# Substitutions in a minibinder against a bacterial nitroreductase

The target is a bacterial nitroreductase.

Target sequence: MMAREYRLGVMRKAVNVLVTAGLKRGIPIAGSTGWLLTTRGRRSGADRTTPVNVVEAAGDRWLVSPYGRVGWVHNLRADATARLWRGDTRQTWEVEEADAATAGPVLRAYVRKLPVTAPFFDAKPGDPAEAFAAEADRHPVFRLARSRT

Starting binder: DPDEELLERIADYLIENDLYKLLKLLYDALLSGHPDIVFERVNKVHDAPESQRDRIVKIMEKALKEILAAQ

Computed backbone of the complex, before any changes:
């Protein structure tokens, strides 16, 4: 087990606990981009809820997984309905997964807006979008394409 | 390693008591890259009786500031 991945994994879980507690009450401890994302579990049909950041870039809103292929990514690939909520606010979106060329600029904007996520990327905030596109398969990106709210 | 349920209970307590500055401090300390140290300090707070929670919160605040100052 590599110390960096283990330590980042532990940090991610702990931060998610705090951020989730705040977002349930509409309290943005991690900033205004934070939402709870609820997705339908592929195998069980049971819901999975996790905090995410919604980033605005190029006239669209985006979900990004800095951690790679986690449960909600698998769920959205199977059922592209994203339920975003915080406090009393609810939004339902149909999502579309971005290709690498589209994802690159979004990932760069994401890391620049959320510097705390930088350790999960090989590319640096000052690198060109192409450097982020080169690792886009490790950081899935979804467009909030069509509101169902 | 620290109990995620315990961390959730501490977060809920801080929110219920409008201790948002301390909640932000806990968040910052976790992001400092040493979550194991943060969990160790949180566990020490967990062992105290509920009747001493105001004192516990002050002890936690001091511990978290020490973690961040060492960065």
């Amino acid at each position: 087990m590599m110390a960096r991945e283990y330590r980042l994994g532990v940090m991610r879980k702990a931060v998610n606990v705090l951020v989730t507690a705040g977002l349930k009450r509409g309290i943005p401890i991690a900033g205004s981009t934070g939402w709870l994302l609820t997705t339908r579990g592929r195998r069980s049909g049971a819901d999975r809820t996790t905090p995410v950041n919604v980033v605005e870039a190029a006239g669209d809103r985006w979900l990004v997984s800095p951690y790679g292929r986690v449960g909600w990514v698998h769920n959205l690939r199977a059922d592209a309905t994203a339920r975003l909520w915080r406090g009393d606010t609810r939004q339902t979106w149909e999502v579309e997964e971005a290709d690498a060329a589209t994802a690159g600029p979004v990932l760069r904007a994401y890391v620049r807006k959320l510097p705390v996520t930088a350790p999960f990327f090989d590319a640096k905030p000052g690198d060109p979008a192409e450097a982020f596109a080169a690792e886009a398969d490790r950081h899935p990106v979804f467009r909030l394409a069509r509101s169902r709210t | 390693d620290p109990d995620e349920e315990l961390l959730e209970r501490i977060a809920d307590y801080l929110i219920e008591n409008d201790l948002y500055k301390l909640l932000k401090l806990l968040y910052d300390a976790l992001l400092s890259g040493h979550p194991d140290i943060v969990f160790e300090r949180v566990n020490k707070v967990h062992d105290a009786p509920e009747s001493q929670r105001d004192r516990i919160v002050k002890i936690m605040e001091k511990a978290l500031k020490e973690i961040l100052a060492a960065q």

Every structure and binding effect here is a computer prediction rather than a measurement.

## The first two binder helices

Is the binder predicted to bind better or worse after E16D?

Result: Better, and this becomes the working design. Both acids form a salt bridge from the binder's first helix to the target's positively charged R25. Aspartate is one carbon shorter, but the contacts alone do not explain the gain.

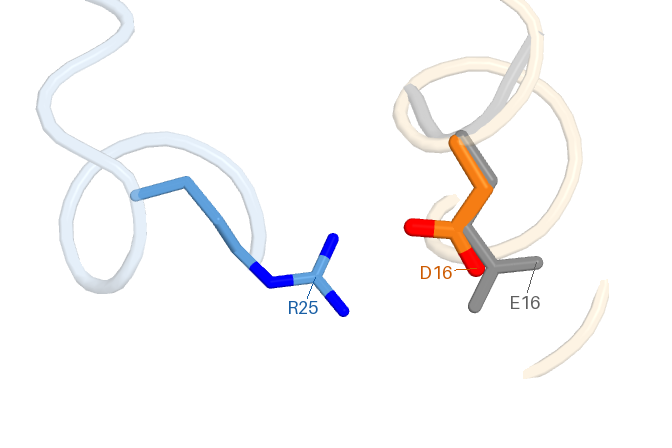
E16D beside target R25, with the old side chain gray, the new one orange and target residues blue. Dashes in these pictures mark polar contacts in a single prediction; only those that persist from model to model count as bonds in the text.

Is the candidate with L7A, D16P and K24S expected to bind worse?

Result: Yes, far worse, and it is dropped. No reliable complex emerges. Binder L7 normally rests on target A14 and V17, D16 pairs with target R25, and K24 grazes target I29. Lost hydrophobic bulk, lost charge or a proline straining the helix could each contribute.

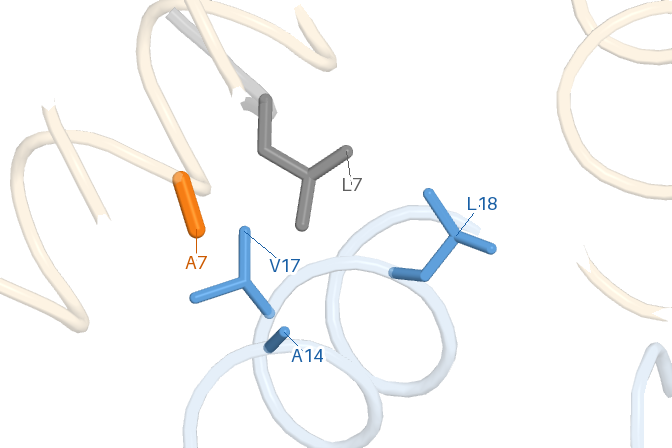
L7A laid onto the earlier design's pose, with target A14, V17 and L18.

Does predicted binding survive E4Q, E8R and L23H intact?

Result: No, it weakens, so the working design stays. Binder Q4 trades target V17 for K13 and A14, hydrogen bonding to the A14 backbone, while R8 leans more fully on V17. Binder H23 retains leucine's contacts with target L18 and I29 and adds a hydrogen bond to the L18 backbone. These bonds may not repay the cost of putting polar groups on a greasy surface.

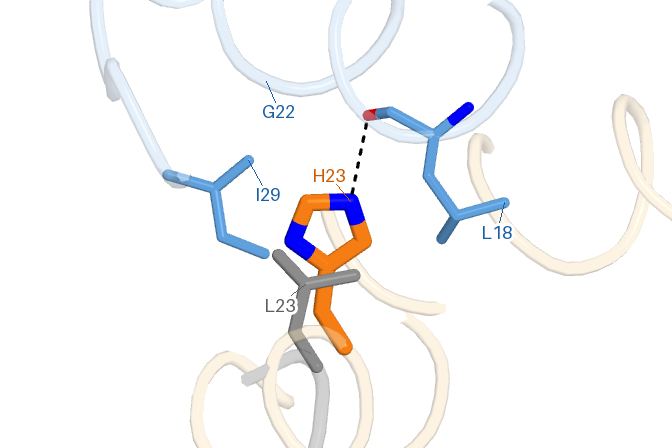
L23H with target L18, G22 and I29.

True or false: relative to the working design, E8L, L30A and F39L are together predicted to favor binding.

Result: False; they strongly disfavor it and are discarded. The binder's placement becomes uncertain. Its L30 ordinarily covers target A14 and L18, F39 meets A14, and E8 only brushes V17. Shrinking two side chains around A14 at once might leave a gap, but no single substitution can be blamed.

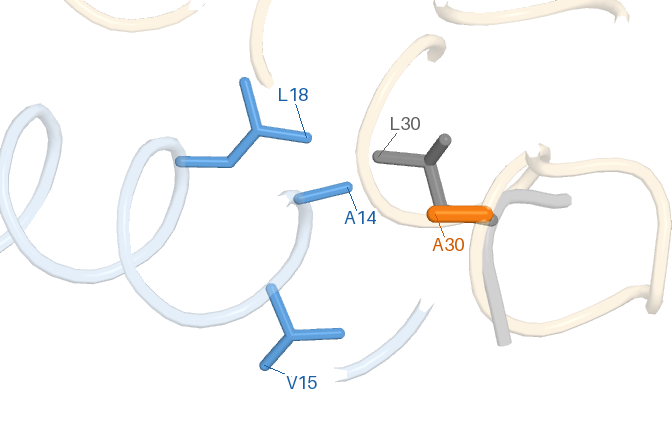
L30A with target A14, V15 and L18.

Should L23M make modelled binding better or worse?

Result: Neither; it should be similar, and leucine stays. Methionine, also nonpolar and of comparable size, reaches the same target residues, L18 and I29, from the binder's second helix.

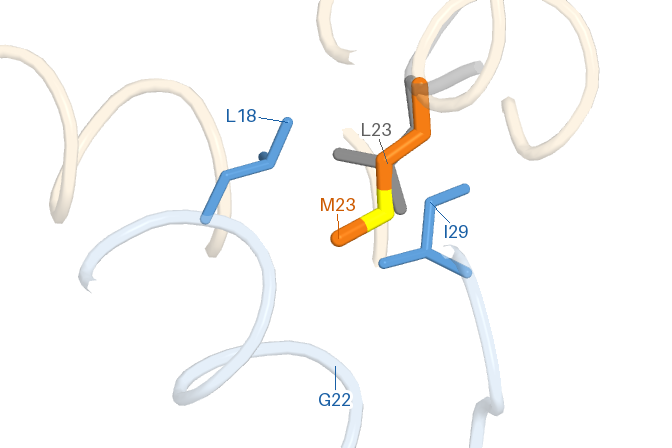
L23M with target L18, G22 and I29.

## Both ends of the target helix

Is the E4L, D12E, P35V candidate predicted to bind worse?

Result: No, better, and all three substitutions enter the working design. Binder L4 spans target K13, A14 and V17, where glutamate reached only V17. On the third helix, V35 meets target M11, whereas proline met V10. Binder E8 settles against target V17, although E12 gives up aspartate's salt bridge to R25, and binder L23 and L26 leave target L18. Broader nonpolar coverage plausibly outweighs these losses.

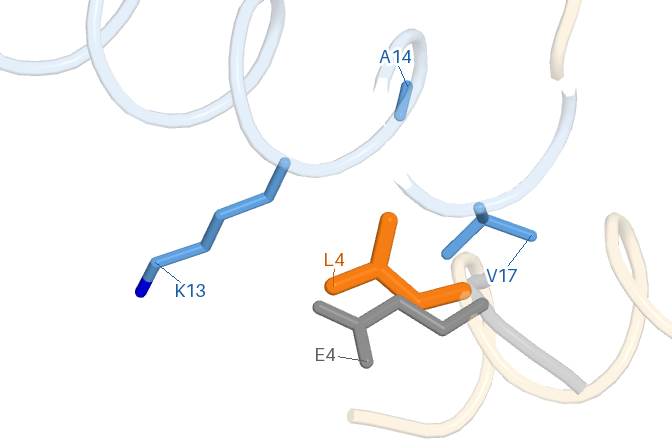
E4L with target K13, A14 and V17.

Does computed binding hold up under D16E, Y27L and V35I?

Result: Yes, it is about the same, and none is adopted. Binder E16 loses the salt bridge to target R25, while I35 adds target R7 to its M11 contact. Binder L27 covers target V15, V19, I29 and A30 just as tyrosine does. Gains and losses may cancel.

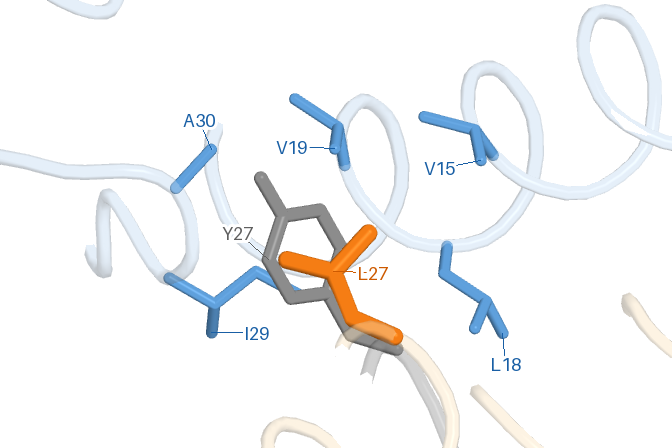
Y27L with target V15, L18, V19, I29 and A30.

## The middle of the interface

True or false: L30K is expected to favor binding.

Result: False; it is strongly unfavorable, so leucine remains. Binder L30 sits against target A14, V15 and L18, and with lysine there no dependable pose is found. This nonpolar patch offers no partner for a charge, which probably makes lysine costly to bury.

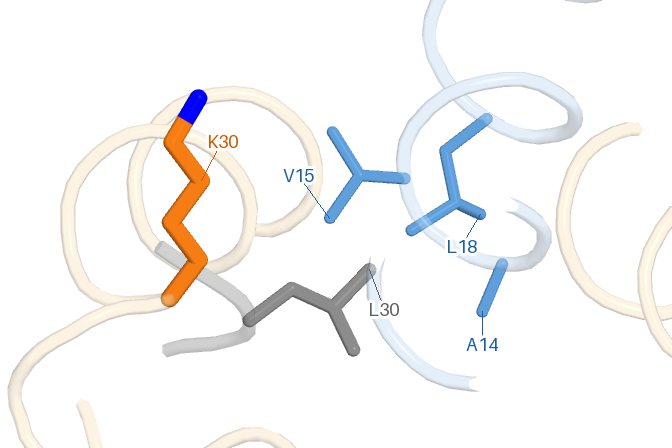
L30K with target A14, V15 and L18.

Would I15K, L30Y and D36Y make predicted binding better or worse?

Result: Far worse, and the candidate is set aside with its docking unresolved. Binder I15 normally lies against target A21, R25 and I27, where lysine could be repelled by the arginine. Tyrosine may crowd the patch that binder L30 fills. Binder D36 has no lasting target contact to lose.

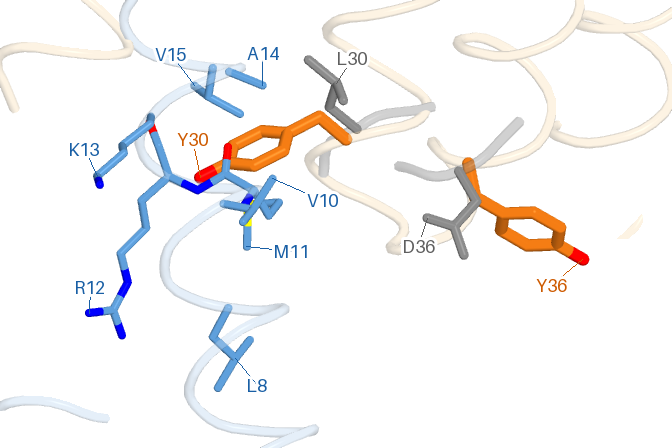
L30Y and D36Y laid onto the earlier design's pose, with target V10, M11, A14 and V15.

Is the L30Q candidate going to bind worse in the model?

Result: Yes, far worse, and it is not kept. Glutamine touches target A14 but loses leucine's contacts with V15 and L18. Since a neutral amide fares badly too, this site appears to resist polar groups as well as charge.

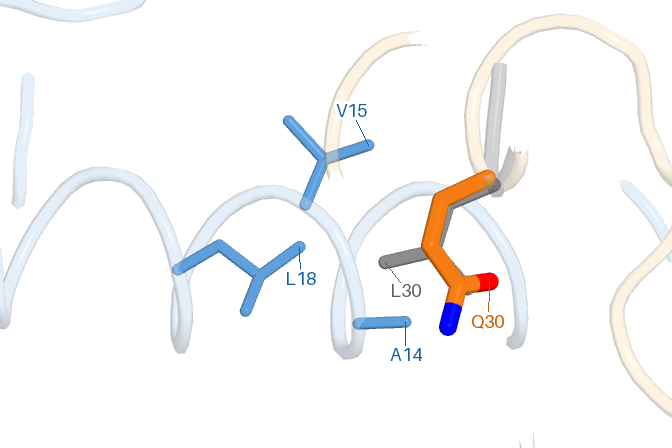
L30Q with target A14, V15 and L18.

Is binding predicted to come through L6N, Y27L and D36G intact?

Result: Yes, essentially intact, and the working design is unchanged. Binder positions 6 and 36 make no consistent target contact before or after. Binder L27 holds target V15, I29 and A30, though it misses V19. Again, tyrosine's ring and hydroxyl seem dispensable when leucine takes their place.

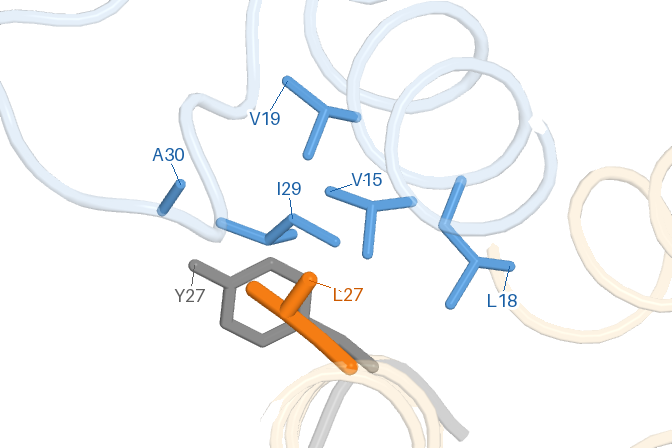
Y27L with target V15, L18, V19, I29 and A30.

True or false: L31I would favor binding, as computed.

Result: False; it makes little difference, and leucine is retained. Isoleucine trades target V15 for V116, and binder K24 comes to rest on target I29. Exchanging one nonpolar contact for another appears to be an even trade.

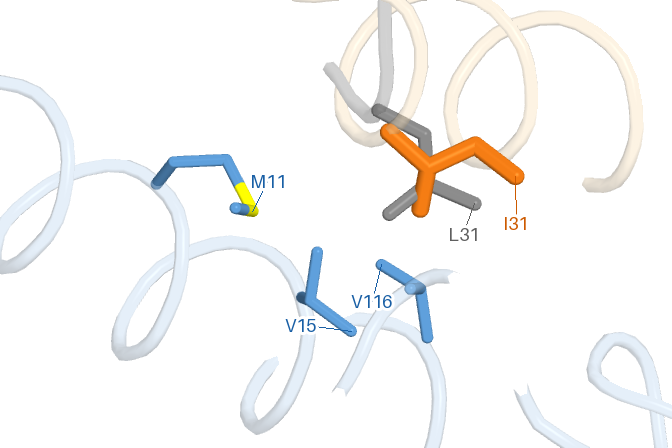
L31I with target M11, V15 and V116.

## Across the hydrophobic face

Is modelled binding better or worse after L7E, I15Q and Y27R?

Result: Much worse, and none carries forward. The prediction settles on no clear arrangement. Binder L7 ordinarily covers target A14, V17 and L18; I15 covers A21, R25 and I27; and Y27 covers V15, V19, I29 and A30. Placing polar or charged groups on all three patches likely undermines the hydrophobic packing.

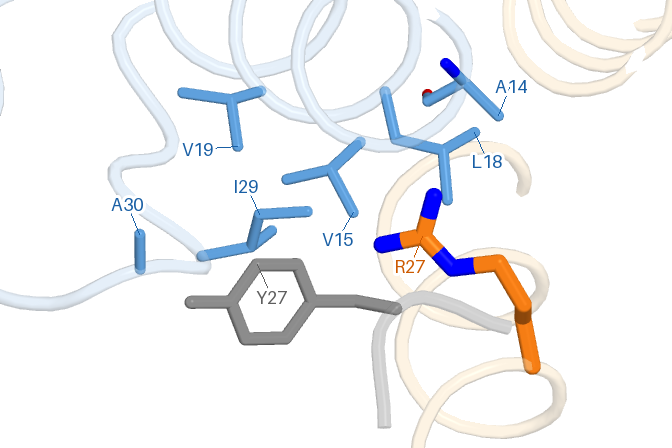
Y27R laid onto the earlier design's pose, with target V15, V19, I29 and A30.

Is the candidate carrying L7E, A11S and L30F expected to bind worse?

Result: Yes, by a wide margin, so it is dropped. No trustworthy pose is available to inspect. Glutamate would bring charge to the nonpolar site of binder L7, and phenylalanine may be too bulky against target A14, V15 and L18. Binder A11, which only skims target L18 and A21, also turns polar.

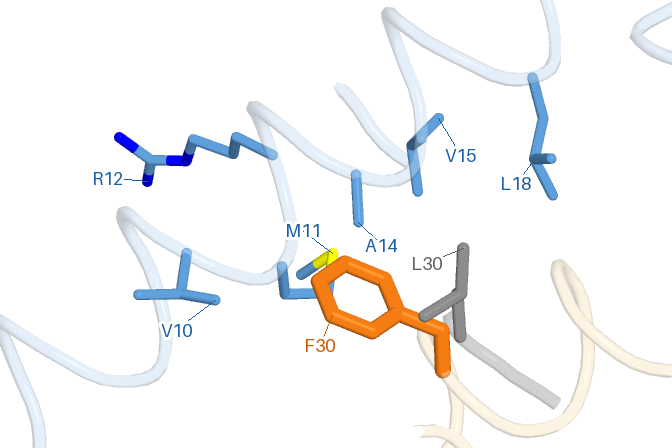
L30F laid onto the earlier design's pose, with target A14, V15 and L18.

Does predicted binding survive I15V, L30A and V35L?

Result: Yes, and it improves, giving a new working design. Binder V15 keeps target A21 and R25 but releases I27. Binder A30 only grazes target M11 and V15, while L35 reaches both V10 and M11. Elsewhere, binder L23 and L26 regain target L18, K24 meets target I29, and L4 leaves target V17. Smaller side chains may let the helices settle differently. L30A also appeared in an earlier large loss, so its effect cannot be judged apart from its companions.

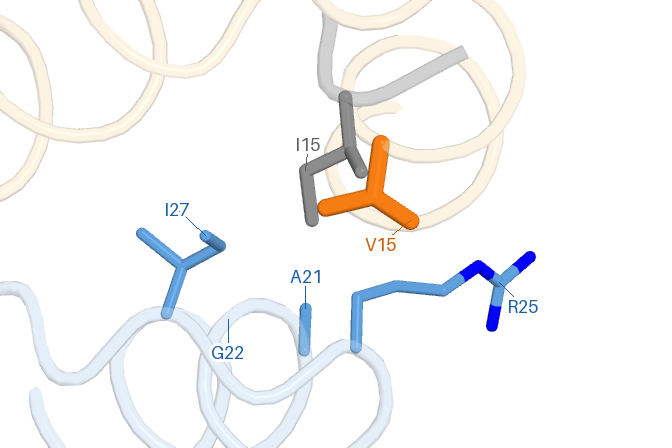
I15V with target A21, G22, R25 and I27.

True or false: L7F, A11L and L31V together should favor binding in the prediction.

Result: False; they disfavor it heavily and are not adopted. The complex is no longer well defined. Binder L7 and A11 both face target L18, so enlarging the pair may push the helices apart. Valine could also lose binder L31's reach to target V15.

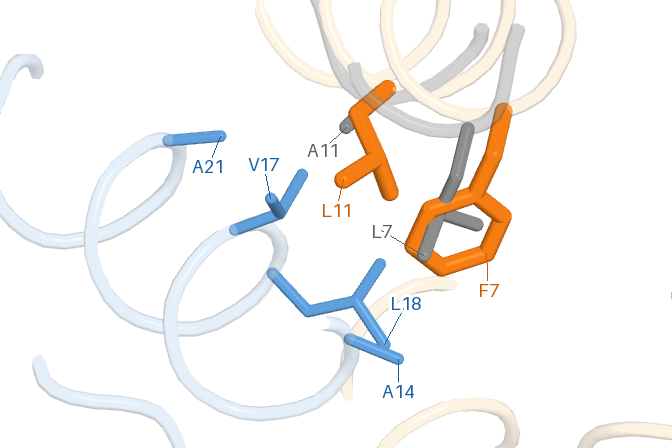
L7F and A11L laid onto the earlier design's pose, with target A14, V17, L18 and A21.

## What the target wants from a binder

The best design carries E4L, D12E, I15V, E16D, L30A and P35L. It is predicted to bind far better than the start, with a confidently modelled interface.

Final binder: DPDLELLERIAEYLVDNDLYKLLKLLYDAALSGHLDIVFERVNKVHDAPESQRDRIVKIMEKALKEILAAQ

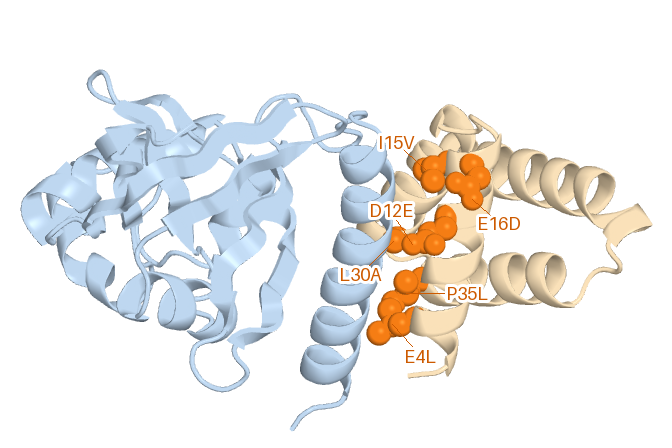
The final complex, with the target pale blue, the binder pale orange and side chains that differ from the start as orange spheres.

The predictions favor a nonpolar face fitted along the target helix from V10 to R25 and onto the following loop. Binder L4 and L7 cover target A14, while L7, L23 and L26 surround target L18. Binder L31 meets target V15, and L35 and F39 cover target V10. Binder Y27 spans target V15, V19, I29 and A30, with leucine apparently a workable alternative. Methionine serves at binder position 23 and isoleucine at 31.

At the edge, the predictions favor valine or isoleucine at binder position 15 and aspartate at 16, paired with target R25. Binder position 30 suits leucine, or alanine alongside binder V15 and L35.

The clearest thing to avoid is a polar or charged side chain at binder position 30. Aromatics there, and every replacement of binder L7, also accompany large predicted losses, though always together with other substitutions.